User: The target is a MULE transposase domain-containing protein from Sesamum.

Target sequence: MLEVSATEQYALLWDYADEIKRSNSGSTVILGTEQEGGQNMFDKFYVCLQALKLNFLNGCRPVICVDGCHLKGAYGGVLLSAVSIDPNNNFFPICYAVVMKEDKDTWDWFLTLLKMDLRVDECGPMNFISDK

Starting nanobody, numbered sequentially: QVQLQESGGGLVQAGGSLRLSCAASGSDFIILIMGWYRQAPGKEREFVAAIDIVGIANYADSVKGRFTISRDNAKNTVYLQMNSLKPEDTAVYYCAVAFFGEGPYAYWGQGTQVTVSS

Here is the predicted structure of the unmutated complex.
């Protein structure tokens, strides 16, 4: 494997995550890796911007629609997304994740992070809607 | 074999504009993040801008408001629109990408020179 330098091996992912957190205090960026064949592989990526989270909590209905969309490509991942409905009945995006495949474990992972970010256990009843 | 091809650099007067492009090829994996770094002579490479797969972007403070990053997922290409250029923007600009499903390494382009004269 050709590397630019040891100090630059992870620069882009860390700089992206650090800059989001720096300029959007309260935002969550989670990078997950797993061992496959003795190598670490990116298999999970979650982003929830603080501004979107706050707008949901302050103005949207307590309804969250979740959906998975296969990304293009022979070895593509799945985009998991969460949206709500604002007072004008328009879809309002909250957060997203990219995972290797759509299954119970990846959905449990995504929904756990989403519930923690939105502090669902500190709010009143929340409805989750899915077509799965 | 991952290959990154930057273009669009050159010489421009202060206050001018340039648009950099970088096309990625050689992998079937999804590109999670695309970004730009720059390196002036005698200085360390520094972060400029990055954009994720859904279009969320962030910028270094020194370029915020002047530079705009965008990507075309169908072409696996990232762009950097640089407006209101200053002499301190003079550097070699490097494209970088991170793939989903591969190791956590960034892949780097060869760089393109941007020179801003006063």
């Amino acid at each position: 494997m050709l590397e630019v330098s040891a100090t630059e091996q992870y620069a882009l992912l860390w700089d992206y995550a650090d800059e989001i957190k720096r300029s959007n205090s309260g935002s969550t960026v989670i990078l997950g890796t797993e061992q496959e064949g003795g190598q670490n592989m990116f298999d999970k990526f979650y982003v929830c911007l603080q501004a979107l989270k706050l707008n949901f909590l302050n103005g949207c209905r307590p309804v969250i629609c979740v959906d998975g969309c296969h990304l293009k490509g022979a070895y593509g991942g799945v985009l998991l997304s969460a949206v709500s409905i604002d007072p004008n009945n328009n879809f309002f995006p909250i957060c997203y994740a990219v995972v290797m495949k759509e299954d119970k474990d990846t959905w449990d992972w995504f929904l756990t992070l989403l519930k923690m970010d939105l502090r669902v256990d500190e709010c009143g009843p929340m409805n989750f809607i899915s077509d799965k | 074999q991952v290959q990154l091809q930057e273009s669009g650099g050159g010489l421009v007067q202060a206050g001018g504009s340039l648009r950099l492009s970088c096309a990625a090829s050689g992998s079937d994996f999804i590109i999670l993040i695309m970004g730009w770094y720059r390196q002036a002579p005698g200085k360390e490479r520094e972060f400029v801008a990055a954009i994720d797969i859904v279009g969320i972007a962030n910028y270094a403070d020194s370029v915020k408001g002047r530079f705009t990053i965008s990507r075309d997922n169908a072409k696996n290409t990232v762009y950097l629109q640089m407006n209101s250029l200053k002499p301190e923007d003079t550097a070699v600009y490097y494209c970088a990408v991170a793939f989903f499903g591969e190791g956590p390494y960034a892949y780097w382009g060869q760089g393109t020179q941007v020179t801003v004269s006063s």

All effects on binding and all structures here come from computational prediction, not from experiment.

The first trial combines L32F, P104F and A106L. Is this variant worse at binding than the starting design?

Reply: No, it is predicted to be better. In CDR1, Phe32 keeps leucine's contacts with target Phe45 and Val98 and adds Leu13 and Phe42. In CDR3, Phe104 retains proline's contacts with target Tyr10 and Phe42, gives up Asn40, and gains Leu13 and a backbone hydrogen bond to Gln9. Leu106 trades alanine's backbone hydrogen bond with target Gln9 for packing against Gln9 and Leu12. Larger side chains probably fill this mostly hydrophobic patch better, though no single mutation can take the credit. All three carry forward.

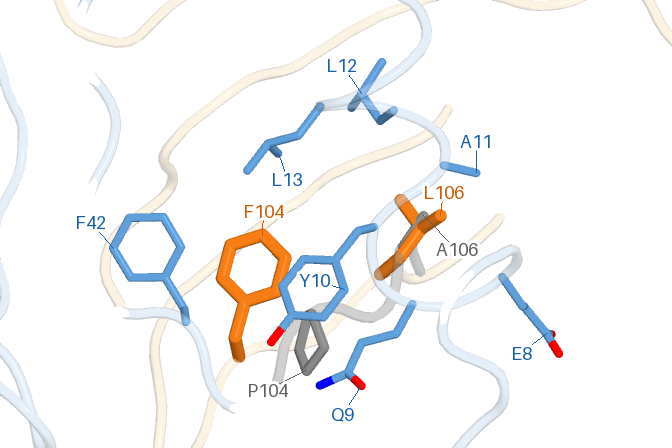
P104F and A106L near target Gln9, Leu12 and Phe42, with old side chains overlaid in gray, new ones orange and target residues blue. Here and below, any dashes link polar atoms that lie close in one sampled model; the text goes by what most predictions agree on, which may be fewer bonds.

User: Does E102R help or hurt?

Reply: It hurts predicted binding badly. Glu102 in CDR3 rests against target Tyr75, whereas the arginine variant has no reliable binding pose. Reversed charge or extra length could be responsible, but that contact does not settle which.

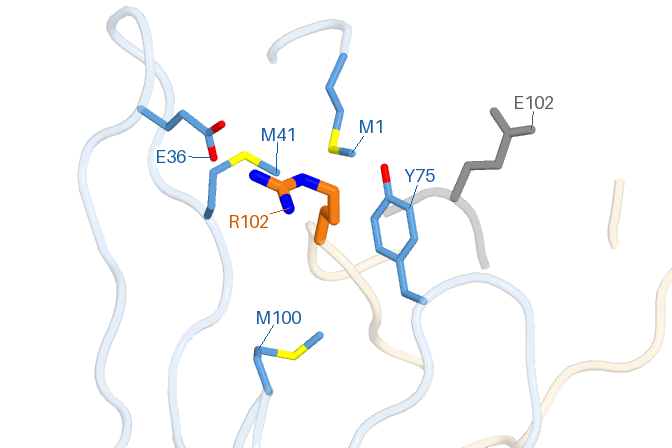
E102R overlaid on the earlier pose, near target Glu36, Tyr75 and Met100.

User: Is G101V enhancing, neutral or detrimental for affinity?

Reply: Strongly detrimental, as modelled. Gly101 in CDR3 makes a backbone hydrogen bond with target Tyr75, and with valine the binder cannot be placed confidently. The loop may need a shape or close approach that glycine allows.

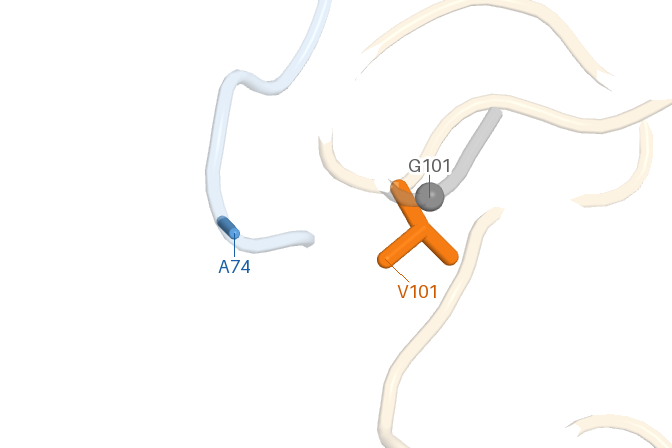
G101V beside target Ala74.

User: Does I56A leave affinity intact?

Reply: No, predicted affinity drops sharply. Ile56 in CDR2 lies against target Leu49 and Tyr96, and the alanine variant yields no convincing complex. A methyl group is probably too short to cover this hydrophobic surface.

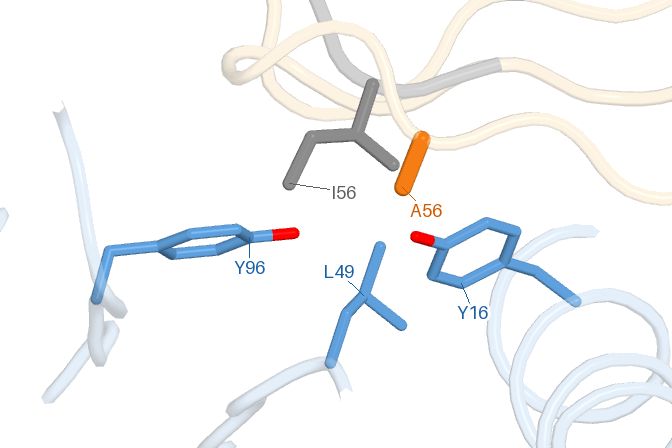
I56A with target Tyr16, Leu49 and Tyr96.

User: Does I53L reduce affinity?

Reply: No, computed affinity increases. Ile53 in CDR2 touches target Leu71, while leucine also reaches Tyr96 and Val98. The two are the same size, so moving the branch outward seems to improve the fit. Leu53 is kept.

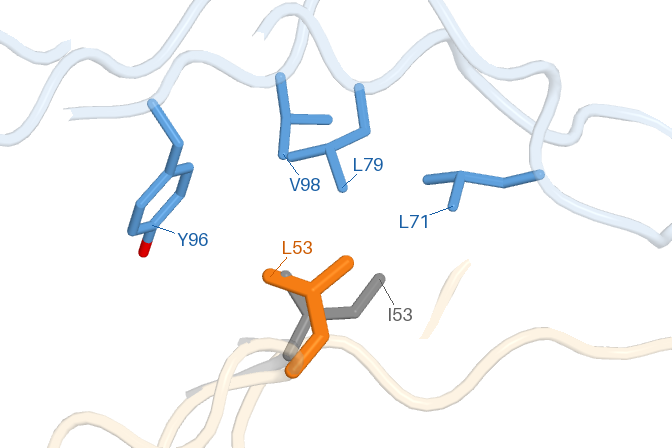
I53L among target Leu71, Leu79, Tyr96 and Val98.

User: I'm deciding whether to order N58V. Does it bind better or worse than the best design so far?

Reply: Better, according to the prediction. Asn58 in CDR2 contacts target Glu19 and Ile20 and hydrogen-bonds to Ser23 and Asn24. Valine loses those bonds but extends the packing to target Tyr16, suggesting that covering this helix matters more. Val58 carries forward.

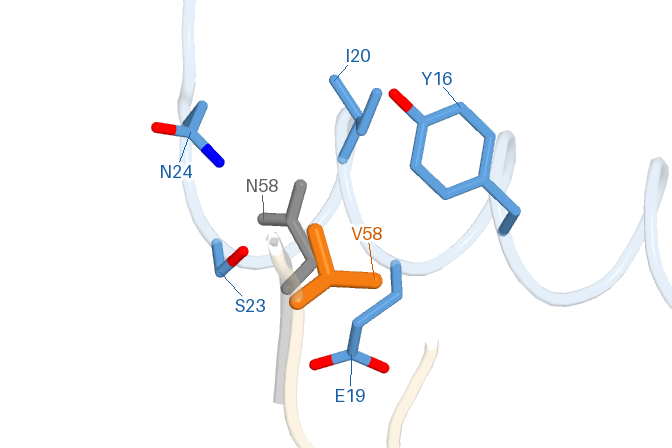
N58V beside target Tyr16, Glu19, Ile20, Ser23 and Asn24.

User: Is V58Y worse at binding than the best design so far?

Reply: Yes, it is predicted to be far worse. Valine fits against target Tyr16, Glu19 and Ile20, but tyrosine leaves the binder without a dependable pose. Its ring is probably too bulky for the space.

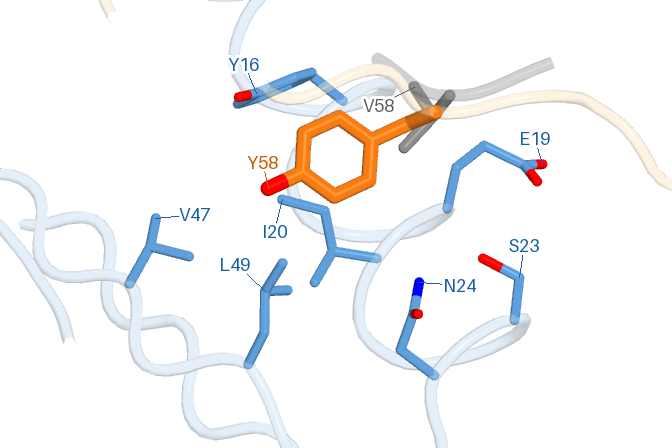
V58Y near target Tyr16, Ile20, Val47 and Leu49.

User: Does F29Y help or hurt?

Reply: Neither, in the prediction. Phe29 in CDR1 lies against target Lys72 and Gly73. Tyrosine only grazes Lys72, while binder Ile30 picks up contacts with target Leu71 and Lys72, perhaps compensating. Phe29 stays.

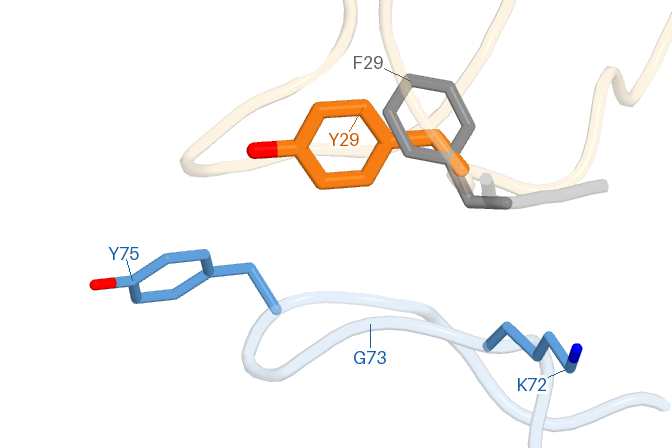
F29Y near target Lys72, Gly73 and Tyr75.

User: How would you classify F104V: enhancing, neutral or detrimental?

Reply: Neutral for computed affinity. Valine loses the ring's packing against target Gln9 but keeps the backbone hydrogen bond to it, along with contacts to Tyr10, Leu13 and Phe42. A smaller hydrophobic residue apparently suffices at this CDR3 position, though the design retains Phe104.

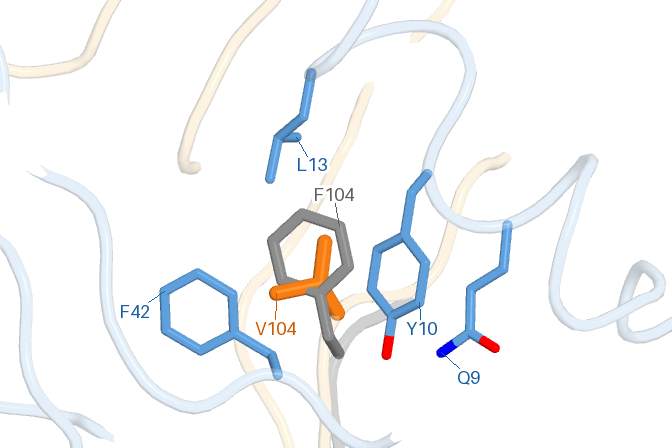
F104V with target Gln9, Tyr10, Leu13 and Phe42.

User: Is affinity preserved with A50K?

Reply: No, it is expected to fall steeply. Ala50 in CDR2 sits against target Tyr16, and no trustworthy complex emerges with lysine. A long, charged side chain likely finds too little room and water there.

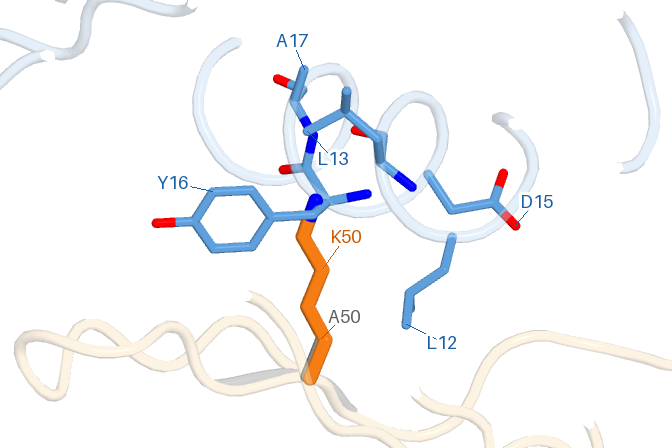
A50K overlaid on the earlier pose, near target Leu12, Asp15 and Tyr16.

User: Does I30T reduce affinity for the target?

Reply: No, modelled affinity rises. Ile30 in CDR1 only brushes target Lys72. Threonine packs against target Leu71 and hydrogen-bonds to the backbone of Lys72 through both its own backbone and its hydroxyl. A small polar residue seems to suit this loop's available backbone groups, even though binder Phe29 and Glu102 lose some packing. Thr30 is kept.

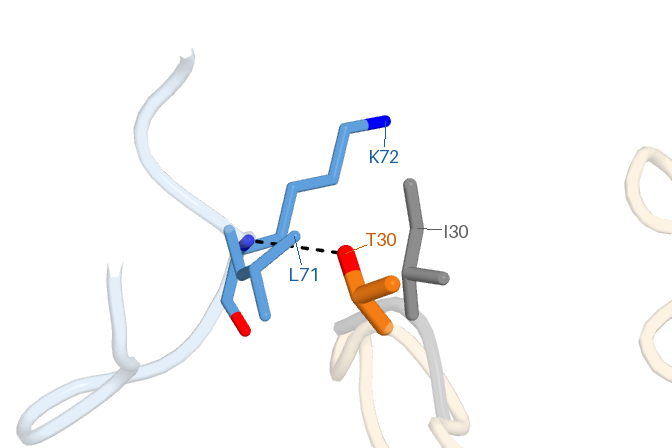
I30T beside target Leu71 and Lys72.

User: If I order V58Q, should I expect better or worse binding than the best design so far?

Reply: Neither, the prediction is about the same. Glutamine keeps valine's contacts with target Tyr16, Glu19 and Ile20 and adds hydrogen bonds to Ser23 and Asn24. Those bonds may only repay the cost of taking the amide out of water. Val58 remains.

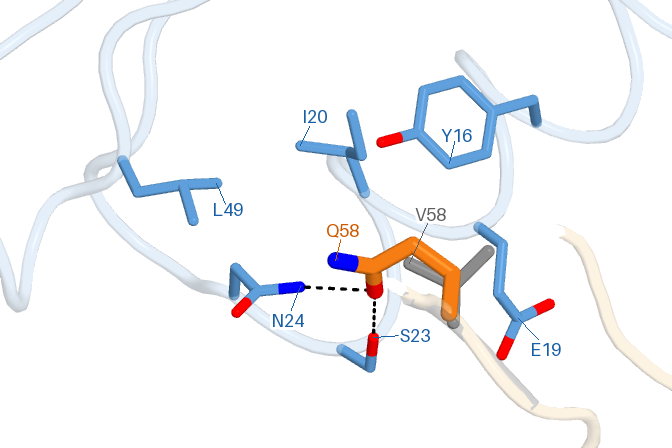
V58Q with target Tyr16, Glu19, Ile20, Ser23 and Asn24.

User: Is V58I a worse binder than the best design so far?

Reply: No, it is predicted to be equivalent. Isoleucine touches target Tyr16, Glu19 and Ile20 just as valine does, so its extra carbon finds no new partner. The mutation is not adopted.

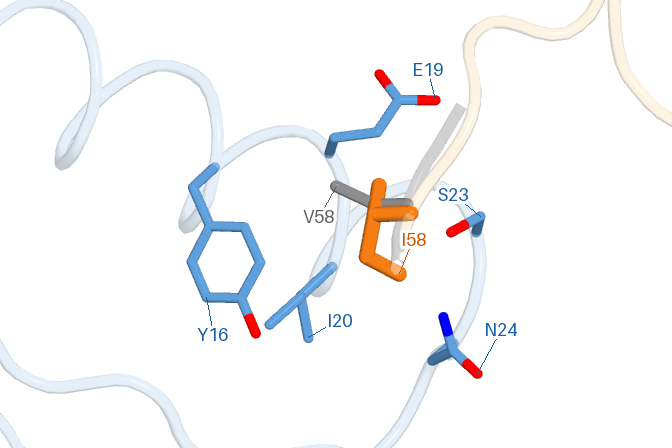
V58I alongside target Tyr16, Glu19 and Ile20.

User: Does G103M help or hurt?

Reply: Neither, as computed. Gly103 in CDR3 makes only glancing contact with target Tyr75. Methionine reaches target Met41, and binder Glu102 regains its packing against Tyr75. The contacts do not explain why this brings no gain. Gly103 stays.

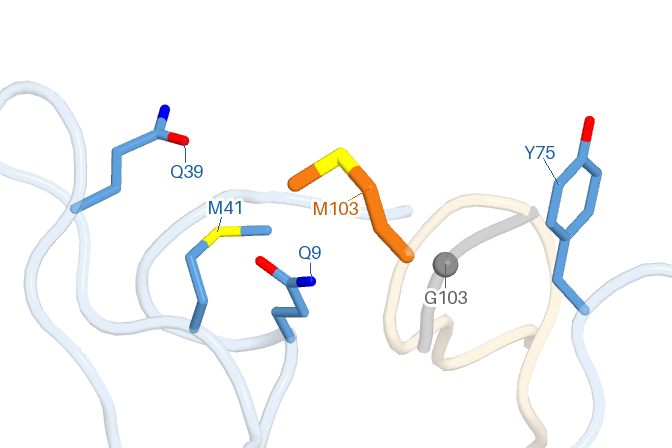
G103M near target Gln39, Met41 and Tyr75.

User: Is the effect of F29L enhancing, neutral or detrimental?

Reply: Neutral for predicted affinity. With Thr30 in place, binder Phe29 merely skims target Lys72 and Gly73, and leucine does likewise. The position appears to contribute little, and Phe29 is retained.

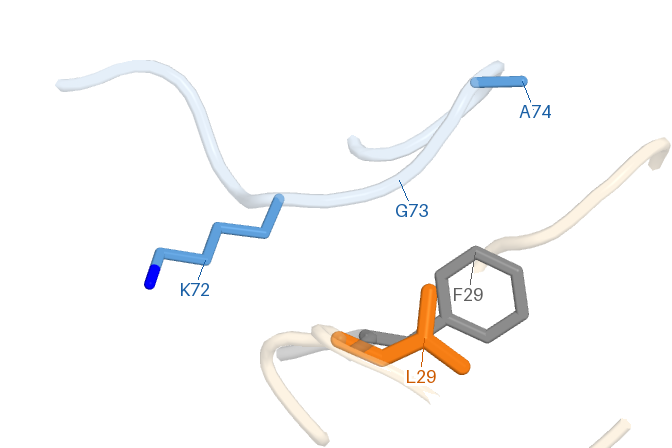
F29L near target Lys72, Gly73 and Ala74.

User: Which design is best overall, and what does this target want from a binder?

Reply: The best design carries I30T, L32F, I53L, N58V, P104F and A106L. It is predicted to bind far better than the start, with a confidently modelled interface.

Final sequence: QVQLQESGGGLVQAGGSLRLSCAASGSDFTIFIMGWYRQAPGKEREFVAAIDLVGIAVYADSVKGRFTISRDNAKNTVYLQMNSLKPEDTAVYYCAVAFFGEGFYLYWGQGTQVTVSS

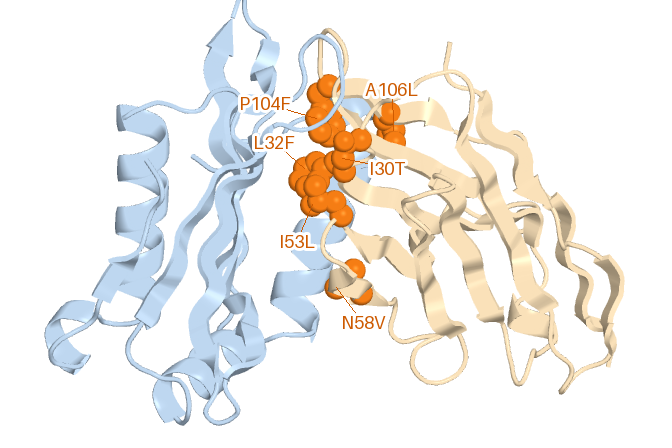
The final complex, with the target pale blue, the binder pale orange and side chains that differ from the start as orange spheres.

The predictions favor a closely fitted hydrophobic surface. Binder Phe32, Phe104 and Leu106 cover the patch around target Leu12, Leu13 and Phe42, with valine also acceptable at 104. Binder Leu53 and Ile56 flank target Tyr96. Position 58 does best with a medium-sized side chain that reaches target Tyr16, whether valine, isoleucine or glutamine. Binder Ile33, Val54 and Phe100 add packing, though no trial tests them.

Among polar contacts, the predictions favor threonine at binder position 30, facing the backbone of target Lys72. Also modelled, but untested, are hydrogen bonds from binder Asp52 to target Tyr16 and Tyr96, and from binder Tyr37 to target Asp15.

Binder positions 29 and 103 tolerate the mutations tried without benefit. The predictions argue against shrinking Ile56 to alanine, placing a bulky ring at 58, putting lysine in place of the small Ala50, replacing Gly101 with valine, or switching Glu102 to arginine.